# Side-chain choices for a minibinder against a NUDIX domain-containing protein

The target was a bacterial NUDIX domain-containing protein.

Target sequence: MPRVSAGLLMYRIHDGKLQVLLAHPGGPYFKNKDELAWTIPKGEIEPGEDLLEAAKREFKEETGVTPTGPFIALTPIKQKGGKIVHAWAFEGDCDPSAIVSNTFTMEWPPKSGRQMEFPEMDRADFFGVPAALRKIKAGQEALIEELEKIATGEPSRGD

Starting binder: GLSKDERAERAVARVKRLAAEIGTPEARLALRFARKQLDRLDDDLQRLAFARIALQDFERKFGLPPQ

Backbone model:
């Protein structure tokens, strides 16, 4: 069965331009990765969990920001391994330097016996559309393009 | 022989089985984070290395004997 994730795309209009909030994964495997590494806050649903409620839960866990509606459903996307990502957009604002993310622990370095704690998301920022398309993980670009059509009434790339 | 990706998925499948046996919120959370990290990695060697670390770490955290 395909794995299902849900996430939220927070956006704002700044000086008449659409900006979207993306988050950067924490941990040692991502410390030197920037382009194509950022993501919307998202995670897997629990069995029977409502998709939008899962998206809100994951957003709060990964950013510390409580999402508020209204929420605009975006077209689901498919990611590597056949995972389906359902997403909603909402208009909001926050100080991205002040986000608070859940942490995880793992043995690091490998075979060291040492447990180290890492944030699930180590930073966030708002990006205009061209920058967001360069930063976002492959496969998630369509979310930004669809939002751009909705929020500005302008044609997006990809057609 | 199993590919690196297949070996990584087997290691995480073992974490899933162990988490179900333990049945605590902490074990389920640990499984969820391991799967998220694996999903974010694109390199098969890093995926396998991470999956093995995650299994070992899970076993240590929850009092299971090391492999």
């Amino acid at each position: 069965m395909p794995r299902v994730s849900a996430g939220l795309l927070m956006y704002r209009i700044h000086d008449g331009k659409l900006q979207v909030l993306l988050a950067h994964p924490g941990g040692p495997y991502f410390k030197n990765k920037d382009e194509l590494a950022w993501t919307i806050p998202k995670g897997e649903i629990e069995p029977g969990e409502d998709l939008l409620e899962a998206a809100k839960r994951e957003f709060k866990e990964e950013t510390g920001v409580t999402p508020t509606g209204p929420f605009i459903a975006l077209t689901p996307i498919k990611q590597k391994g056949g995972k389906i990502v359902h997403a909603w957009a909402f208009e909001g604002d926050c100080d991205p330097s002040a986000i608070v993310s859940n942490t995880f622990t793992m043995e690091w370095p490998p075979k060291s016996g040492r447990q180290m704690e890492f944030p699930e998301m180590d930073r966030a920022d708002f990006f205009g559309v061209p920058a967001a398309l360069r930063k976002i993980k492959a496969g998630q670009e369509a979310l930004i393009e669809e939002l751009e059509k909705i929020a500005t009434g302008e044609p997006s790339r990809g057609d | 022989g199993l590919s690196k990706d297949e070996r990584a998925e087997r290691a995480v499948a073992r974490v899933k089985r162990l988490a179900a046996e333990i049945g605590t919120p902490e074990a389920r959370l640990a499984l969820r984070f391991a799967r998220k990290q694996l999903d974010r990695l694109d390199d098969d060697l890093q995926r396998l290395a991470f999956a093995r670390i995650a299994l070992q770490d899970f076993e240590r955290k929850f009092g299971l004997p090391p492999q």

None of these binders was made or assayed, so all structures and binding effects are predictions.

## Helix 2 and the target's glutamate cluster

Consider K36E, which replaced a binder lysine that formed salt bridges with the target's Glu58, Glu62 and Glu120. Relative to the starting binder, the first working design, predicted affinity was greatly lowered. The variant could not be placed reliably on the target, probably because its new carboxylate repelled the three glutamates.

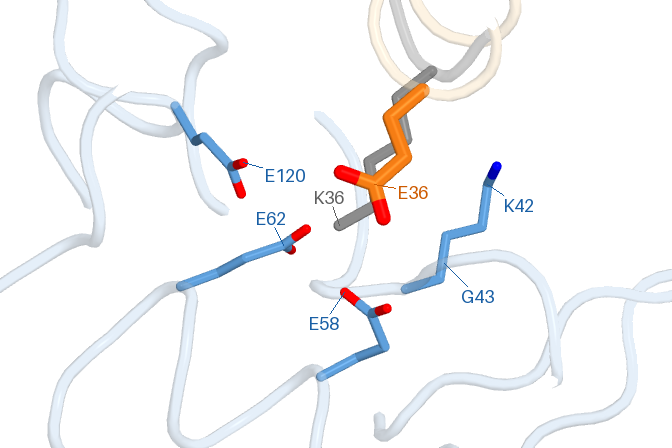
K36E near target Glu58, Glu62 and Glu120, with the old side chain gray, the new one orange and target residues blue. In every panel, a dashed line is a polar contact in that particular model; the text follows the consensus of the predictions, so the two can differ.

R40D changed binder Arg40, which lay against the target's Pro25 and Phe30 and paired with Glu62. The variant's predicted affinity was roughly maintained. Aspartate kept the packing and paired with target Lys42 instead, so one salt bridge may have substituted for another. The working design retained arginine.

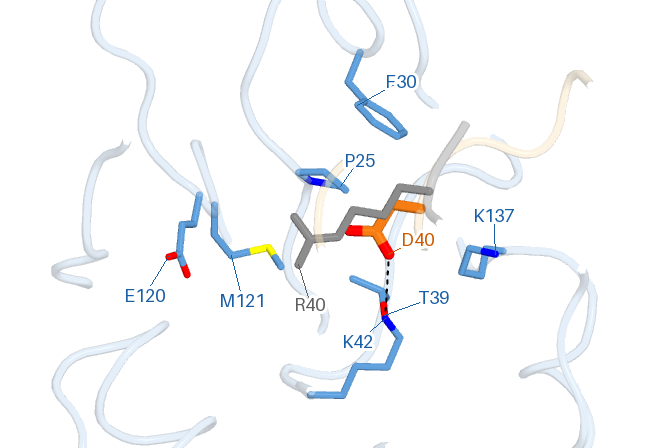
R40D beside target Pro25, Phe30 and Lys42.

## The surface around target Tyr29 and Phe30

A49E replaced an alanine on binder helix 3 that only grazed target Tyr29. For this variant, the computed strength of binding grew substantially. Glutamate hydrogen-bonded to Tyr29 and rested against both that ring and target Pro110, apparently spanning a gap that alanine was too short to cross. A49E entered the working design.

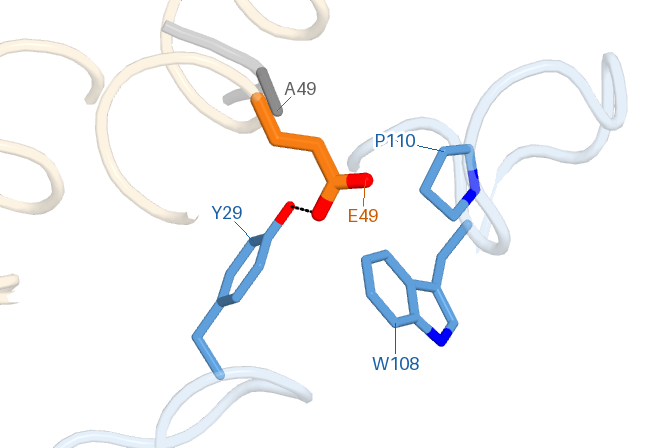
A49E with target Tyr29, Trp108 and Pro110.

R40E put glutamate in place of the binder arginine touching target Pro25, Phe30 and Glu62. The prediction was a poorer binder than the working design, and the mutation was dropped. Glu40 kept the packing and paired with target Lys42 and Lys137, but binder Glu49 and Ile53 lost some packing. The new pairings may have pulled helix 3 slightly out of place.

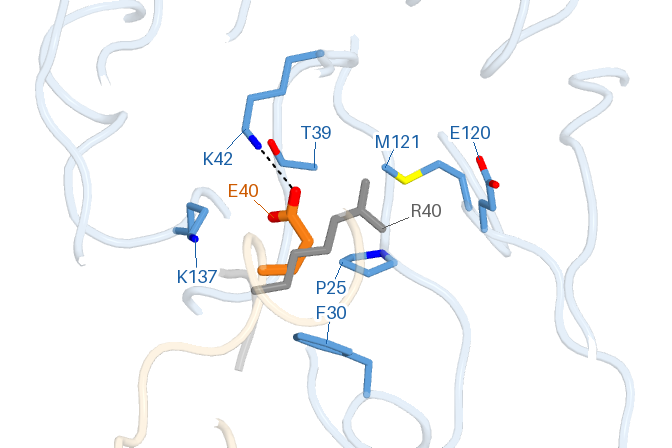
R40E among target Pro25, Phe30, Lys42 and Lys137.

I53F enlarged binder Ile53, which nestled against target Met106, Glu107 and Pro110. According to the prediction, the variant bound far worse than the working design. Phenylalanine lost Pro110, while binder Gln46 and Glu49 lost their contacts with target Tyr29. The bulky ring probably disturbed the seating of helix 3.

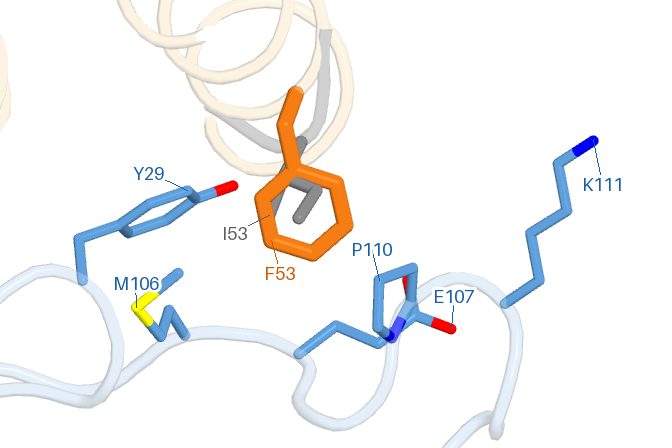
I53F near target Tyr29, Met106, Glu107 and Pro110.

I53L exchanged the same isoleucine, with its three packing partners, for an isomer. Modelled binding went down against the working design. Of those partners, leucine kept only target Pro110. Together, the two variants suggested that this site depended on shape as well as hydrophobicity, and Ile53 stayed.

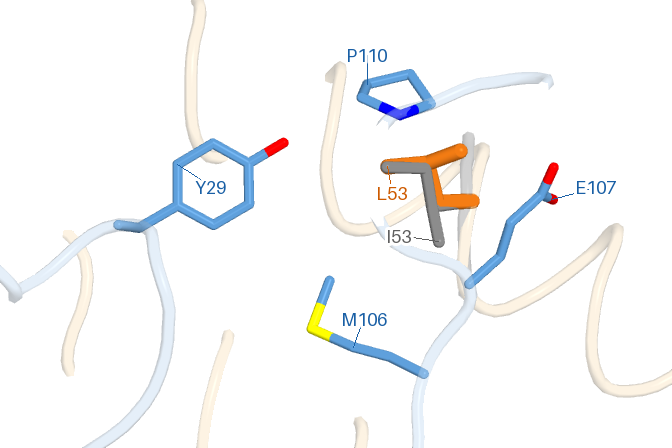
I53L beside target Met106, Glu107 and Pro110.

Consider Q46Y, at a helix 3 glutamine that leaned on target Tyr29 and hydrogen-bonded to target Lys33. Predicted affinity was lowered relative to the working design, which kept Gln46. Tyrosine still touched Tyr29 but gave up the hydrogen bond, and its larger surface apparently did not compensate.

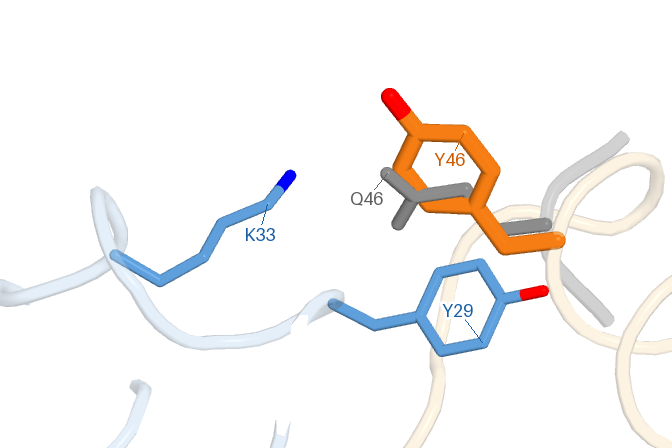
Q46Y with target Tyr29 and Lys33.

## The helix 2 flanks at target Glu44 and Phe104

L31Y altered binder Leu31, which had no lasting contact with the target. The variant's predicted affinity increased. Tyrosine hydrogen-bonded to target Glu44, while binder Arg35 lost its salt bridge to that glutamate and binder Asp39 no longer sat close to it. The new bond and reduced repulsion plausibly outweighed the loss. L31Y was carried forward.

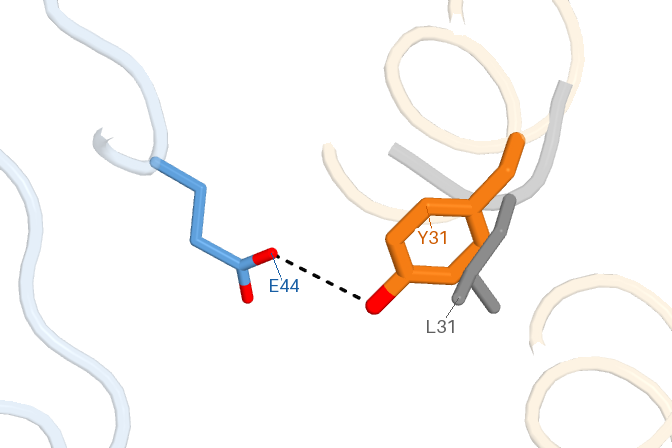
L31Y next to target Glu44.

F33Q removed a binder aromatic ring that rested on target Phe104 and Glu120. For this variant, the modelled strength of binding grew. Glutamine preserved both contacts and added hydrogen bonds to Glu120 and the backbone of target Thr103. An amide probably suited this partly polar site better than a hydrocarbon ring. F33Q joined the working design.

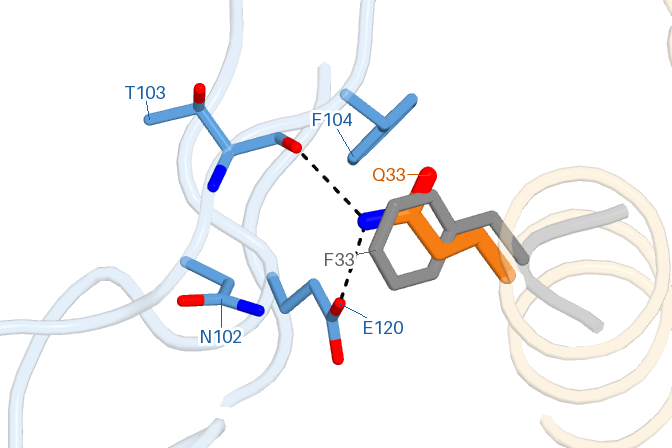
F33Q among target Thr103, Phe104 and Glu120.

Y31R replaced the binder tyrosine that now both lay against and hydrogen-bonded to target Glu44. The result was predicted to be a poorer binder, so Tyr31 remained. Arginine formed a salt bridge with Glu44, but binder Lys16 lost the one it had acquired in the F33Q variant. The two cations may have competed for one partner, and the ring's packing was gone too.

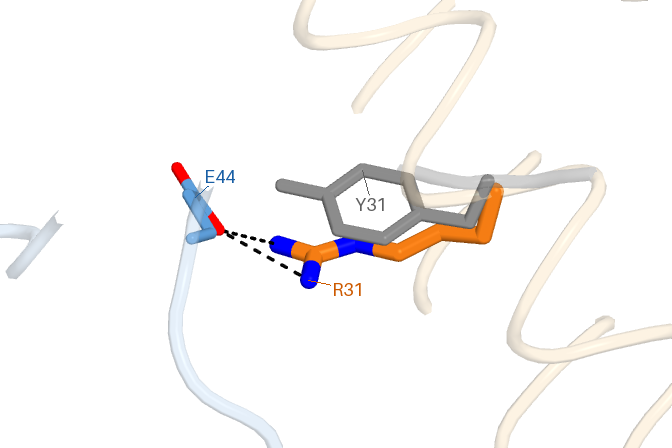
Y31R beside target Glu44.

## Helix 3 at target Tyr29 and Pro110

E49K reversed the charge of binder Glu49, which touched target Pro110 and hydrogen-bonded to target Tyr29. According to the prediction, the variant bound worse than the working design, and it was set aside. Lysine only brushed Tyr29, much as alanine had. Length alone thus seemed insufficient without a group able to accept a hydrogen bond.

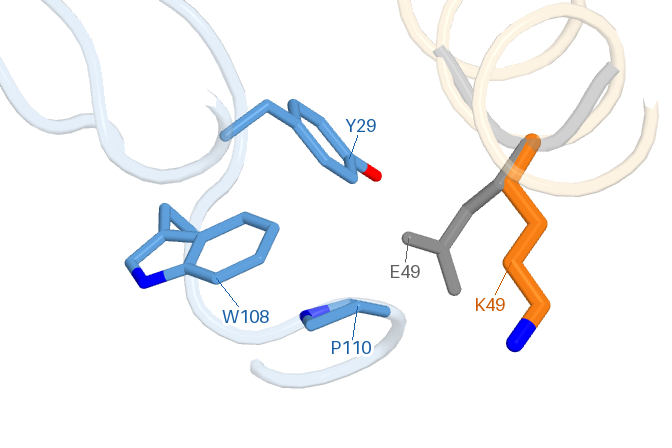
E49K with target Tyr29, Trp108 and Pro110.

## Charged contacts along helix 2 and the following loop

R35Y changed binder Arg35, which lay against target Arg3 despite their shared charge. Computed binding was about flat, and the working design stood. Tyrosine kept that packing and hydrogen-bonded to target Lys83, but binder Asp39 switched a salt bridge from target Arg3 to Lys42, among other shifts. The gains and losses apparently cancelled.

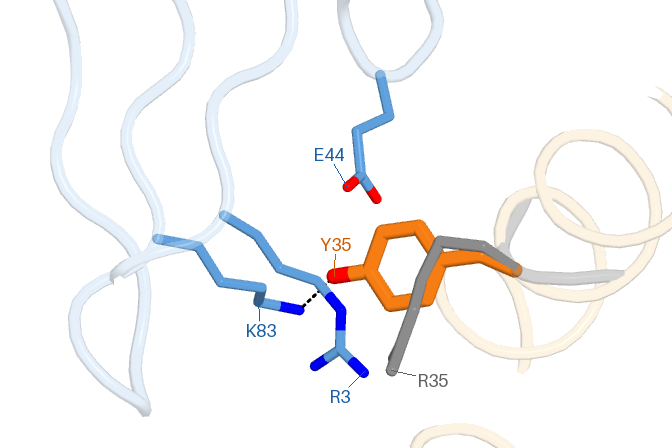
R35Y near target Arg3, Glu44 and Lys83.

Consider D42I, at a binder loop aspartate paired with target Lys137. Predicted affinity was sharply lowered, and Asp42 was kept. No dependable bound arrangement emerged. Isoleucine could not form the salt bridge, and its branched side chain may also have strained the loop between the helices.

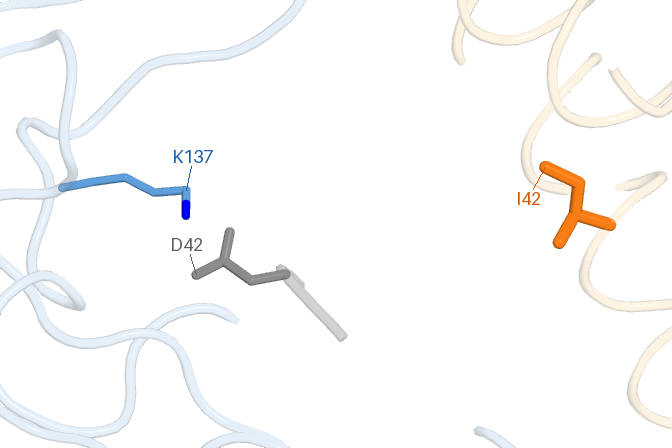
D42I, overlaid on the working design's pose, near target Lys137.

R40D was tried again in the updated working design, where Arg40 touched target Pro25, Phe30 and Glu62 and made a backbone hydrogen bond to target Lys137. The variant's expected affinity was about maintained. Aspartate lost the salt bridge but kept the packing and backbone bond, suggesting that positive charge was dispensable here. The mutation was not adopted.

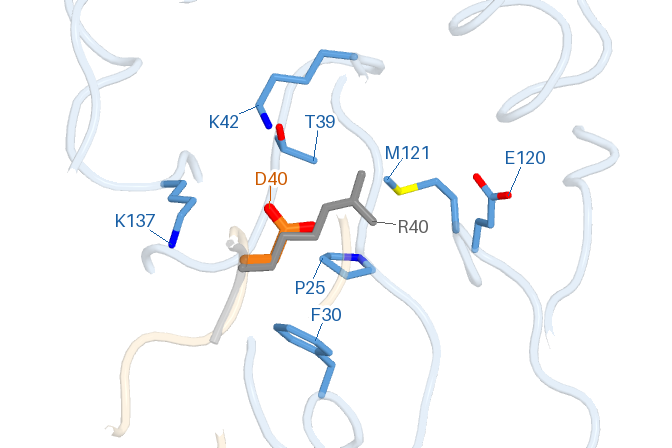
R40D with target Pro25, Phe30 and Lys137.

R32W replaced a binder arginine that formed salt bridges with target Glu46, Glu58 and Glu61 while sitting near target Arg57. For this variant, the predicted strength of binding shrank greatly. Tryptophan merely rested on Glu46, and binder Lys16 and Arg28 also lost salt bridges. A neutral ring presumably could not sustain this charged network, and Arg32 stayed.

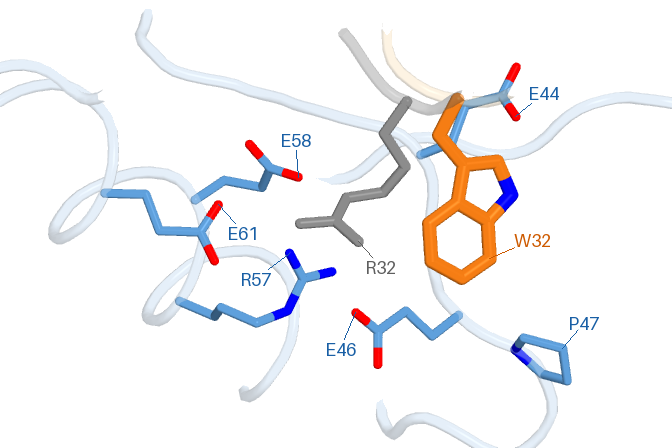
R32W among target Glu46, Arg57, Glu58 and Glu61.

D39R reversed the charge of binder Asp39, which paired with target Arg3 and Lys83. The prediction was a far poorer binder than the working design, and the mutation was discarded. Arginine hydrogen-bonded to the backbone of target Pro2 and lay against Lys83, but brought its charge close to both Lys83 and target Lys42. Repulsion had probably replaced attraction.

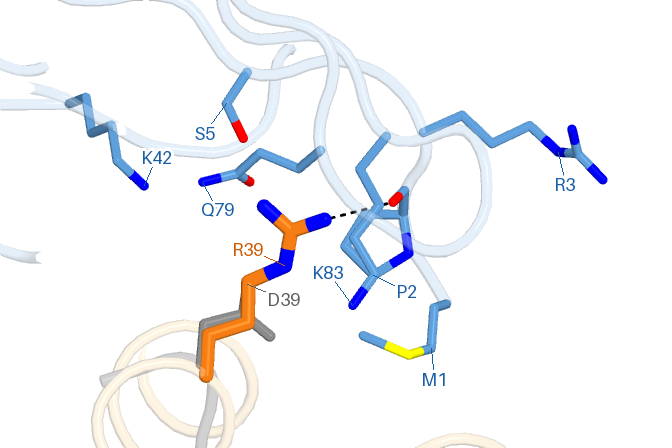
D39R near target Pro2, Arg3, Lys42 and Lys83.

## The interface as a whole

The best design combined L31Y, F33Q and A49E. It was predicted to bind far better than the starting binder, with a confidently modelled interface.

Final binder: GLSKDERAERAVARVKRLAAEIGTPEARLAYRQARKQLDRLDDDLQRLEFARIALQDFERKFGLPPQ

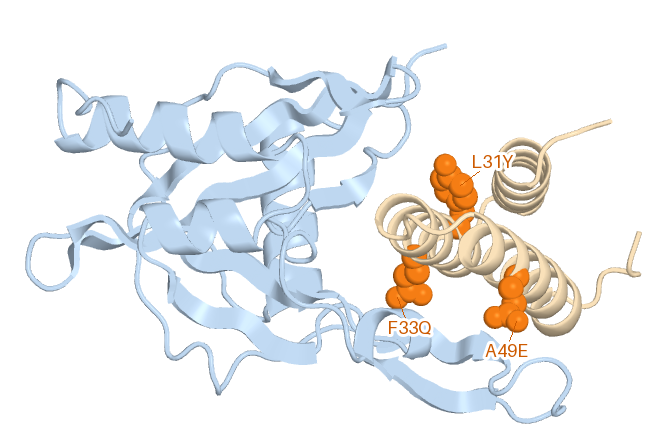
The final complex, with the target pale blue, the binder pale orange and the L31Y, F33Q and A49E side chains as orange spheres.

The predictions favored a binder that matched the target's charges patch by patch. Binder Arg32 and Lys36 supplied positive charge to the glutamate cluster, while Asp39 and Asp42 supplied negative charge to target Arg3, Lys83 and Lys137. Binder positions 35 and 40 were more forgiving, accepting tyrosine and aspartate respectively, although glutamate at 40 fared worse.

Elsewhere, the favored binder side chains packed and hydrogen-bonded at once: Tyr31 at target Glu44, Gln33 at target Thr103, Phe104 and Glu120, and Gln46 and Glu49 around target Tyr29. Position 53 did best with isoleucine's compact, branched shape. The changes to avoid, as modelled, were charge reversal at 36, 39 or 49, hydrophobic replacement at 32 or 42, reshaping Ile53, and trading Tyr31 for arginine or Gln46 for tyrosine.